The most distinctive feature of this site was a loop arginine on the target, a long, positively charged side chain beside an otherwise largely greasy patch. The target was the DUF6841 domain-containing protein from an unclassified Pseudonocardia, and the binder was a small helical protein of 74 residues.

Target sequence: MGSSTASTPVGEIERSVLATYATYLADFQRFDPDATAGHFVAPLCRVSKGDPGTFATDTEIRAWLAATWEGMAARRYGGASTTSRTVTVLDPRTVLLRARGTRHDLSGAPLEDFDVLYLLVRTDDRDPWRIAVVTSVDPAGVT

Starting binder sequence: SEEEFIDDEVVDVAEKFPDLAAEGVVHFLAALLNNLPDDKRKKLQKMLAKADDKKAAELVKRIMERVKEKRARQ

This is the structural model for those sequences.
């Protein structure tokens, strides 16, 4: 009876998604355009406060990352503290990840809260996860 | 002080991003903060709370001078 060390396919999927997210955050927070862009699928859909946009190509994704990092540098961005990560497995190749937390400047002072939903996909069970949709959400708007 | 802050541990972390210091002071410091252990990260945050852009750039320059010195001895 071997019961305690076996993991379900769902548990393995969840662990792989969380590992991918940690790598994505590390790549993003060291401002590596090649590594960070590799975490996305082209076309990418980005929604911000209900306003959808698309990035049809890797070049457009990289331009978006560069603009994002430029704006963050102007605010003296120093990092983020993630307080919540929720994984919802829809099937072996399709997962929703919701990450919540706070962004800080270089001194550690808070800049803003974030609540972001990611749709992660992969083409094969052994392939790396990639982000196909990223959207900011505002839960304070519902009761 | 800055000289007391910049020790072998800080230099070892900074070596992971040698090209980033030339790309931008804020980006380098953010990357450093995200890779330092908690006690060093908090110390750097306190130093940067008191630092304008010029002082922050000088800190990065001193860190990278120590990285170059370490490489020259290897």

That arginine was R76. In the starting model, binder D53 on helix 4 formed a salt bridge with it, and binder L48 on helix 3 gave it a backbone hydrogen bond. Nearby, binder V26, L29 and L33 on helix 2 gathered around target L106. At the other end of the site, binder F17 and L20 on helix 1 met target R30 and F31, while binder H27 and A30 on helix 2 reached F31, W69 and G78. No laboratory measurements were used: the structures and the effects on binding alike were computational predictions. Each candidate below was compared with the incumbent, the best design up to that point.

The first candidate carried two replacements on helix 2, H27R and A30S. It was favored by the calculation and became the incumbent. R27 kept H27's contacts with target F31 and W69 but lost its hydrogen bond to the W69 backbone. S30 still touched F31 and G78, and added contact and a backbone hydrogen bond at Y77. The serine's small polar group may have helped, though the pair was not separated.

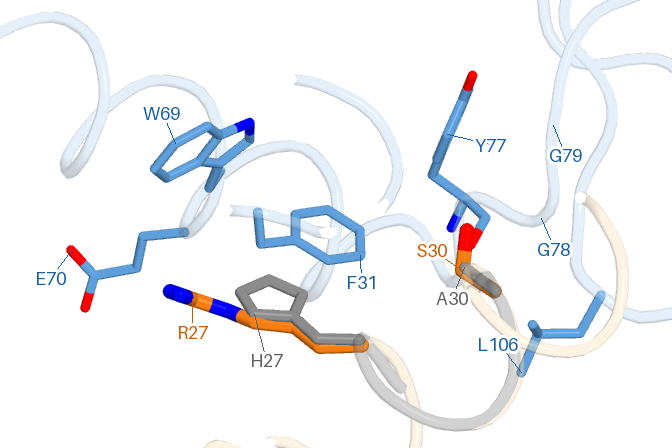
Close-up of A30S and H27R, with target residues F31, W69, E70, Y77, G78, G79 and L106. Each close-up shows one of several predicted models, with close polar atoms joined by dashes; a bond that most other predictions lack is treated as absent in the text.

Next came V26I and A31R on helix 2 with L48G on helix 3. The calculation strongly disfavored this candidate, so the incumbent stood. V26 had rested against target A73, R76 and L106, L48 had covered L106, and A31 had made only marginal contact. None of the new side chains could be placed reliably, so the contacts did not show which replacement did the harm.

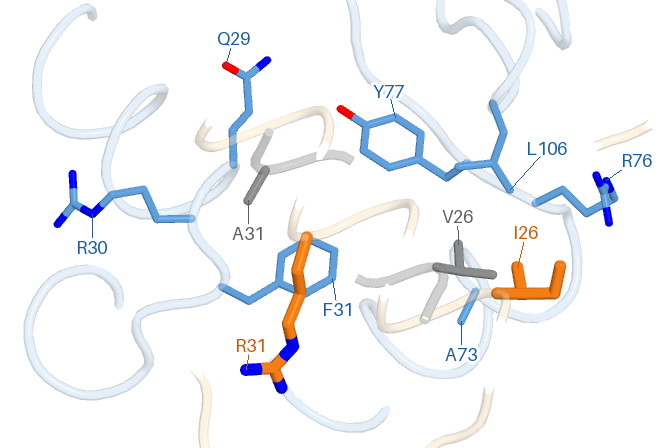
Close-up of V26I and A31R, with target residues Q29, R30, F31, A73, R76, Y77 and L106.

A further candidate joined S30V on helix 2 to D39E on helix 3, and it was expected to reduce affinity greatly; the incumbent was retained. S30 had touched target F31, Y77 and G78 and hydrogen-bonded to the Y77 backbone, whereas D39 had no lasting target contact. Valine cannot make that side-chain hydrogen bond, a possible reason for the drop, but the model gave no dependable placement for either new residue.

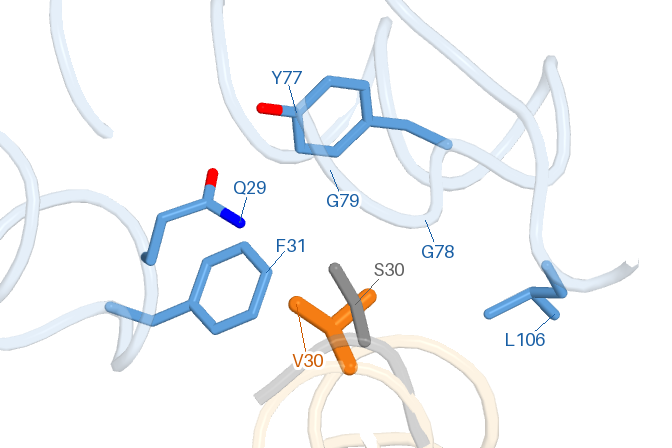
Close-up of S30V, with target residues Q29, F31, Y77, G78, G79 and L106.

L29F and L33I on helix 2 were then combined with D53N on helix 4. The result was strongly disfavored by the calculation and was not carried forward. F29 still touched target L106, but I33 kept only L106 and lost G78. N53 exchanged the salt bridge with target R76 for a hydrogen bond, and binder R27 lost W69. Loss of the negative charge facing R76 may have contributed; the three effects could not be separated.

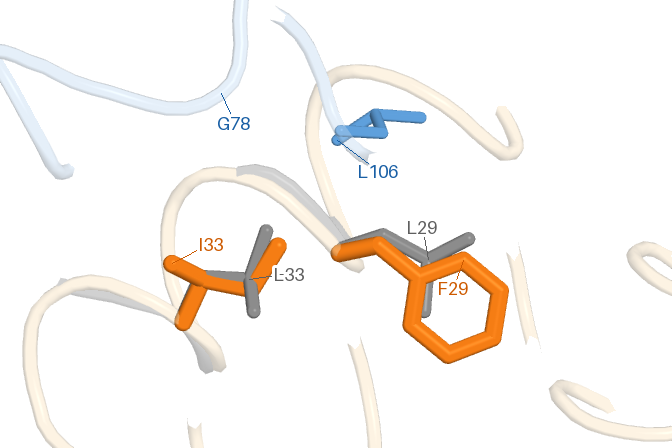
Close-up of L33I and L29F, with target residues G78 and L106.

S30N was tested alone, and a large loss of affinity was expected, leaving the incumbent in place. N30 kept the hydrogen bond to the target Y77 backbone and the contact with G78, but no longer touched F31 or the Y77 side of the site. Binder L20 also lost F31, and R27 lost W69, despite new backbone hydrogen bonds from binder L48 and A51 to R76. Asparagine is polar like serine but larger, so size may have been the problem.

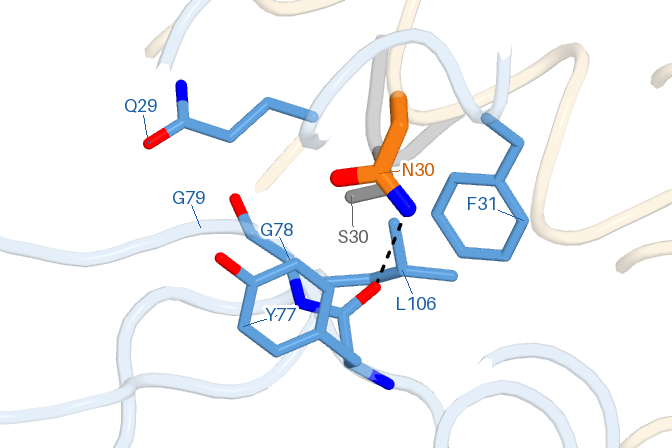
Close-up of S30N, with target residues Q29, F31, Y77, G78, G79 and L106.

With R27F and L33M, both on helix 2, affinity was expected to fall, though less severely, and the incumbent was kept. F27 held target F31 and W69 and added A73, while M33 kept L106 but gave up G78. The extra aromatic contact did not pay off in the prediction, perhaps because arginine's charge was gone; the contribution of M33 remained unknown.

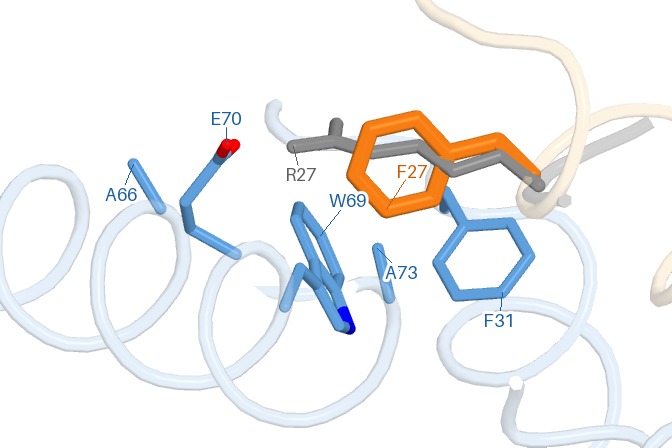
Close-up of R27F, with target residues F31, A66, W69, E70 and A73.

On helix 1, L20F enlarged the side chain facing target F31. This candidate was strongly disfavored by the calculation, and the incumbent did not change. L20 had rested against F31; F20 made only slight contact with R30 and F31, even though binder N34 gained a hydrogen bond to the G78 backbone. The larger ring probably fitted this spot poorly.

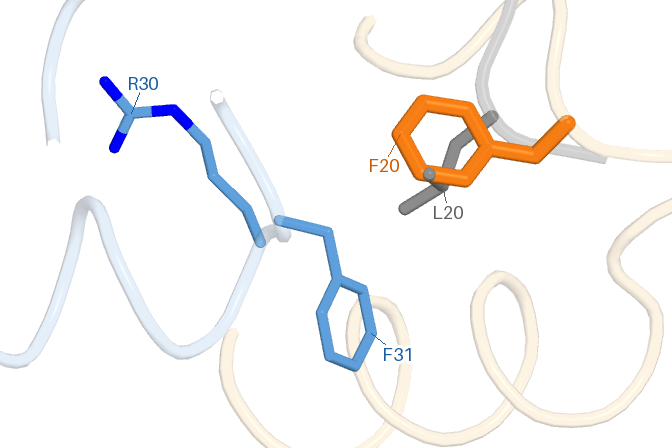
Close-up of L20F, with target residues R30 and F31.

V26H, at the center of helix 2, was expected to reduce affinity greatly, so V26 stayed. H26 kept all three of valine's contacts, target A73, R76 and L106, and added a hydrogen bond to the Y77 backbone. Elsewhere, binder R27 lost W69 and S30 lost G78, while N34 gained a hydrogen bond to the G78 backbone. A bulkier, polar ring may have been a poor match for the nonpolar surroundings of A73 and L106.

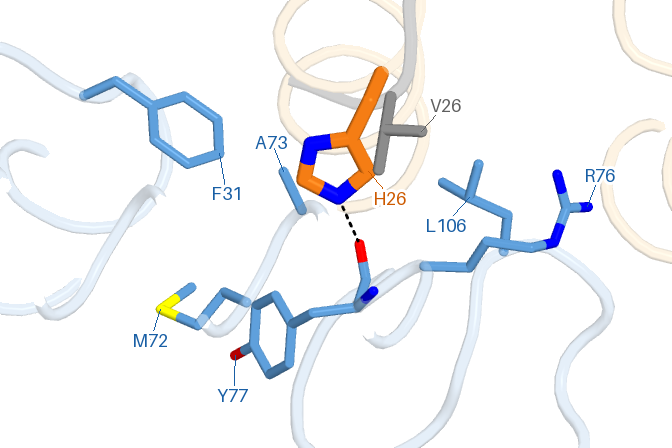
Close-up of V26H, with target residues F31, M72, A73, R76, Y77 and L106.

R27W, again on helix 2, was disfavored by the calculation, and the incumbent kept its arginine. W27 touched more of the target than R27 had, adding E70 and A73 to F31 and W69, while binder S30 lost G78. As E70 is negatively charged, losing a positive side chain nearby may have outweighed the added aromatic surface.

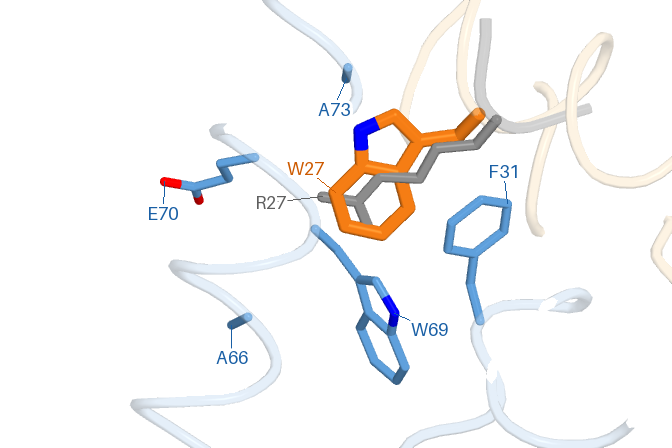
Close-up of R27W, with target residues F31, A66, W69, E70 and A73.

One candidate trimmed two leucines, with L20A on helix 1 and L29G on helix 2. Its affinity was expected to be much lower, and neither replacement was kept. L20 had covered target F31 and L29 had covered L106. The smaller residues offered less nonpolar surface, a likely cause, but neither could be placed with confidence and their effects were not separated.

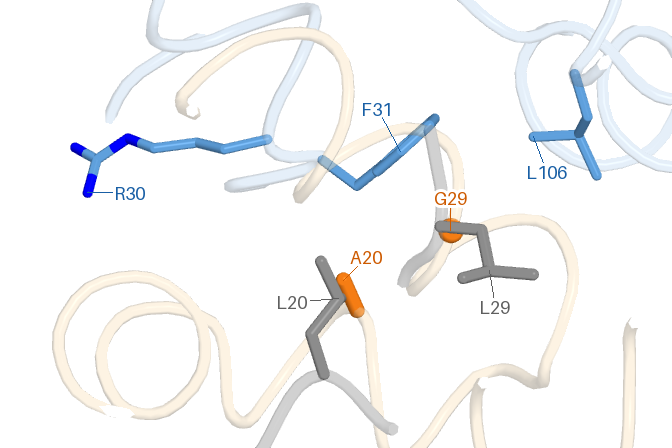
Close-up of L20A and L29G, with target residues R30, F31 and L106.

Three helix 1 replacements followed together: K16E, P18A and E23K. They were expected to enhance affinity, and all three entered the incumbent. None of these positions had a lasting target contact before or after. Elsewhere, binder N34 gained a hydrogen bond to the target G78 backbone but lost Q29, L48 regained its backbone hydrogen bond to R76, and L33 lost G78. These mixed shifts did not explain the gain.

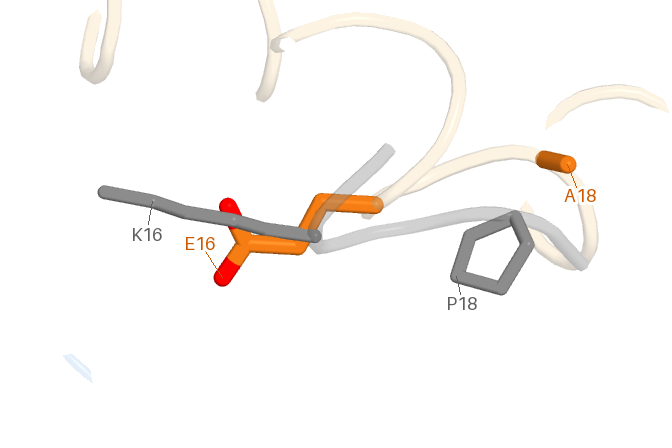
Close-up of K16E and P18A, with no target residue close enough to be drawn.

L33V on helix 2 was paired with D53R on helix 4, and the calculation strongly disfavored the pair; the incumbent was unchanged. V33 made only slight contact with target G78 and L106, where L33 had rested firmly on L106. R53 lost the salt bridge with R76 and found no lasting contact, and binder R27 lost W69. Two positive charges would be expected to repel, though V33 may also have contributed.

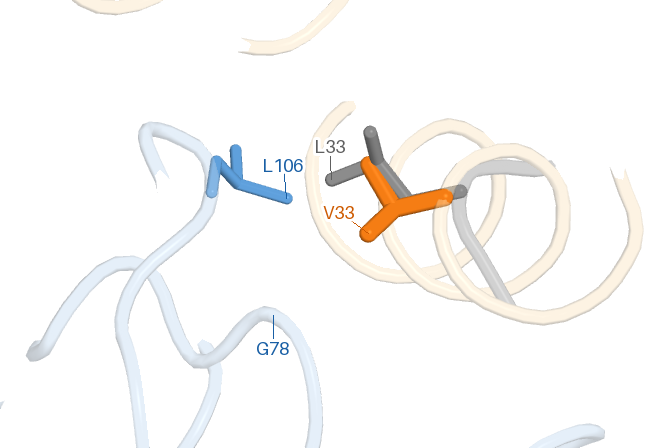
Close-up of L33V, with target residues G78 and L106.

L20V shortened the helix 1 side chain at target F31. It was favored by the calculation and became the incumbent. V20 touched both R30 and F31. Around it, binder D19 formed a salt bridge with R30, K23 hydrogen-bonded to the F31 backbone, and S30 regained Y77, while N34 lost its hydrogen bond to G78. The smaller side chain may have let helix 1 settle closer to R30.

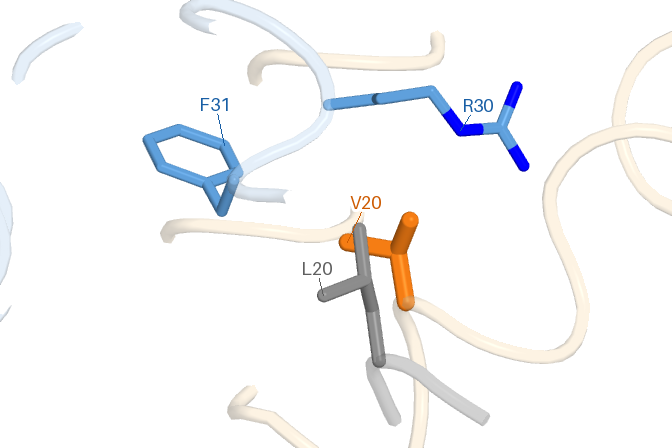
Close-up of L20V, with target residues R30 and F31.

K23R on helix 1, V26I on helix 2 and L48F on helix 3 were then tried together. A large drop in affinity was expected, and the incumbent remained. R23 hydrogen-bonded to the backbones of target R30 and F31 and touched F31 and D32, but its charge sat close to that of R30. I26 kept valine's contacts; F48 kept L106 but lost its backbone hydrogen bond to R76. Charge repulsion at R30 was one plausible cause among three changes.

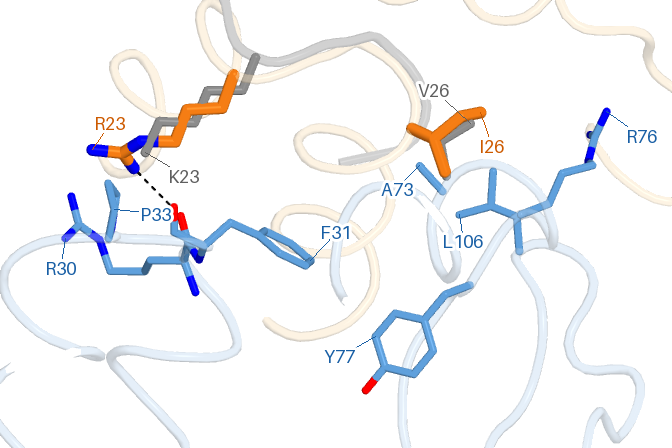
Close-up of V26I and K23R, with target residues R30, F31, P33, A73, R76, Y77 and L106.

V20L on helix 1 and R27P on helix 2 made up another candidate, strongly disfavored by the calculation and set aside. L20 kept target R30 but lost F31, and P27 kept F31 but lost W69. The D19 salt bridge with R30 vanished, as did the contacts of binder S30 with F31 and Y77. Proline is shorter than arginine and uncharged, which may explain part of the loss.

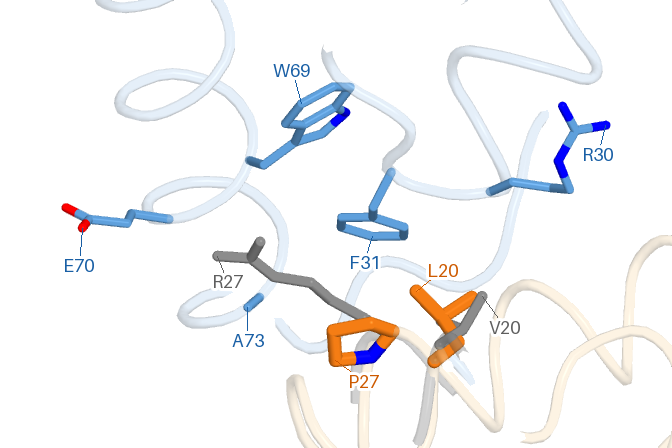
Close-up of R27P and V20L, with target residues R30, F31, W69, E70 and A73.

V26Y put a large aromatic residue at the center of helix 2. It was expected to reduce affinity greatly, and V26 was retained. Y26 gained a hydrogen bond to target R76 and still touched R76 and L106, but lost A73. Binder S30 lost Y77, and L48 lost its backbone hydrogen bond to R76. Tyrosine was probably too large for this place.

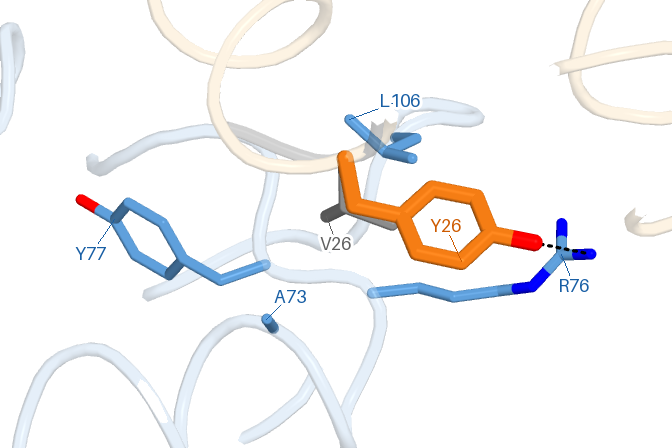
Close-up of V26Y, with target residues A73, R76, Y77 and L106.

F17D, on helix 1, was strongly disfavored by the calculation, and the incumbent kept its phenylalanine. F17 had lain against target R30; D17 hardly met it, and the neighboring D19 salt bridge with R30 was lost. An opposite charge might seem suited to arginine, but the shorter aspartate probably could not replace the broad contact of the ring.

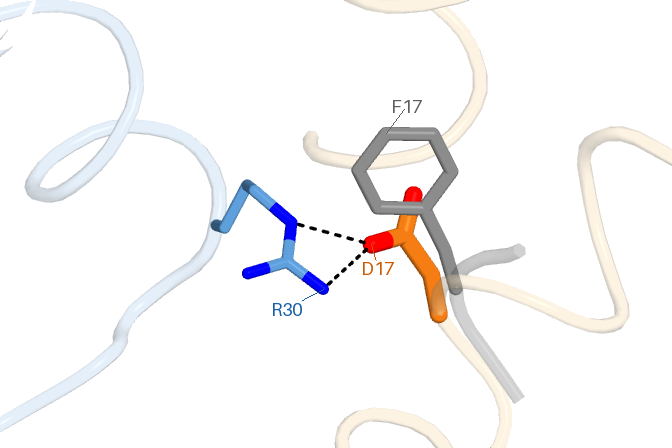
Close-up of F17D, with target residue R30.

K23W on helix 1 was joined by D53F on helix 4. The candidate was expected to bind far more weakly, and neither replacement was adopted. K23 had hydrogen-bonded to the target F31 backbone, and D53 had held its salt bridge with R76. Phenylalanine carries no charge to pair with R76, a likely part of the loss, but no reliable placement emerged for either new side chain.

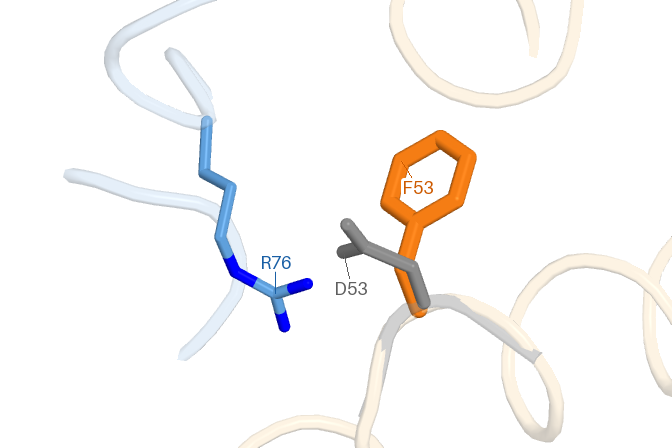
Close-up of D53F laid onto the earlier design's pose, with target residue R76.

The best design overall was therefore the incumbent set by L20V, which also carried H27R, A30S, K16E, P18A and E23K. The calculation strongly favored it over the starting design.

Final binder sequence: SEEEFIDDEVVDVAEEFADVAAKGVVRFLSALLNNLPDDKRKKLQKMLAKADDKKAAELVKRIMERVKEKRARQ

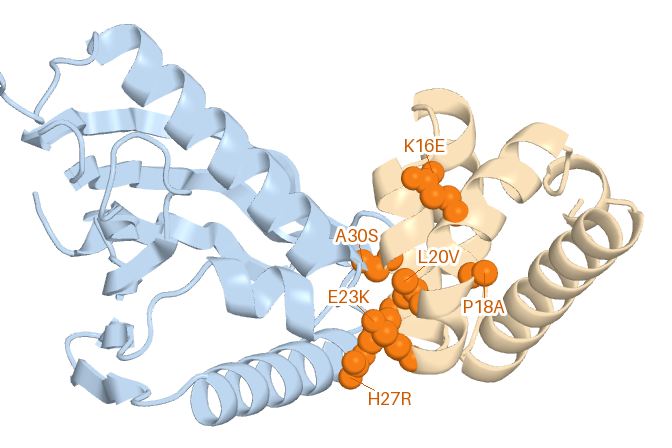
The whole final complex, with the target in pale blue, the binder in pale orange and the side chains that differ from the start as orange spheres.

For this target, the predictions favored a binder whose helix 1 met R30 and F31 with a broad aromatic at 17 and a compact nonpolar residue at 20, where valine was preferred to leucine and phenylalanine was too much. D19 and K23 added polar contacts there in the final model. On helix 2, position 26 wanted valine: histidine and tyrosine each failed alone, while isoleucine failed only in company and stayed unresolved. Position 27 favored arginine over tryptophan, despite tryptophan's wider contact, and phenylalanine and proline also fared poorly in combinations. Position 30 wanted something small and polar; serine served, asparagine did not, and valine fell in a pair.

Around L106, leucines at 29, 33 and 48 were the safest choice, although every alternative there was tested alongside other changes. A negative charge at 53 suited R76, and asparagine, arginine and phenylalanine all appeared in disfavored candidates, again never alone. The main things to avoid were oversized side chains at 20, 26 and 30, and loss of the charge facing R76. More contact was not a dependable guide: several candidates gained contacts or hydrogen bonds and were still expected to bind less well.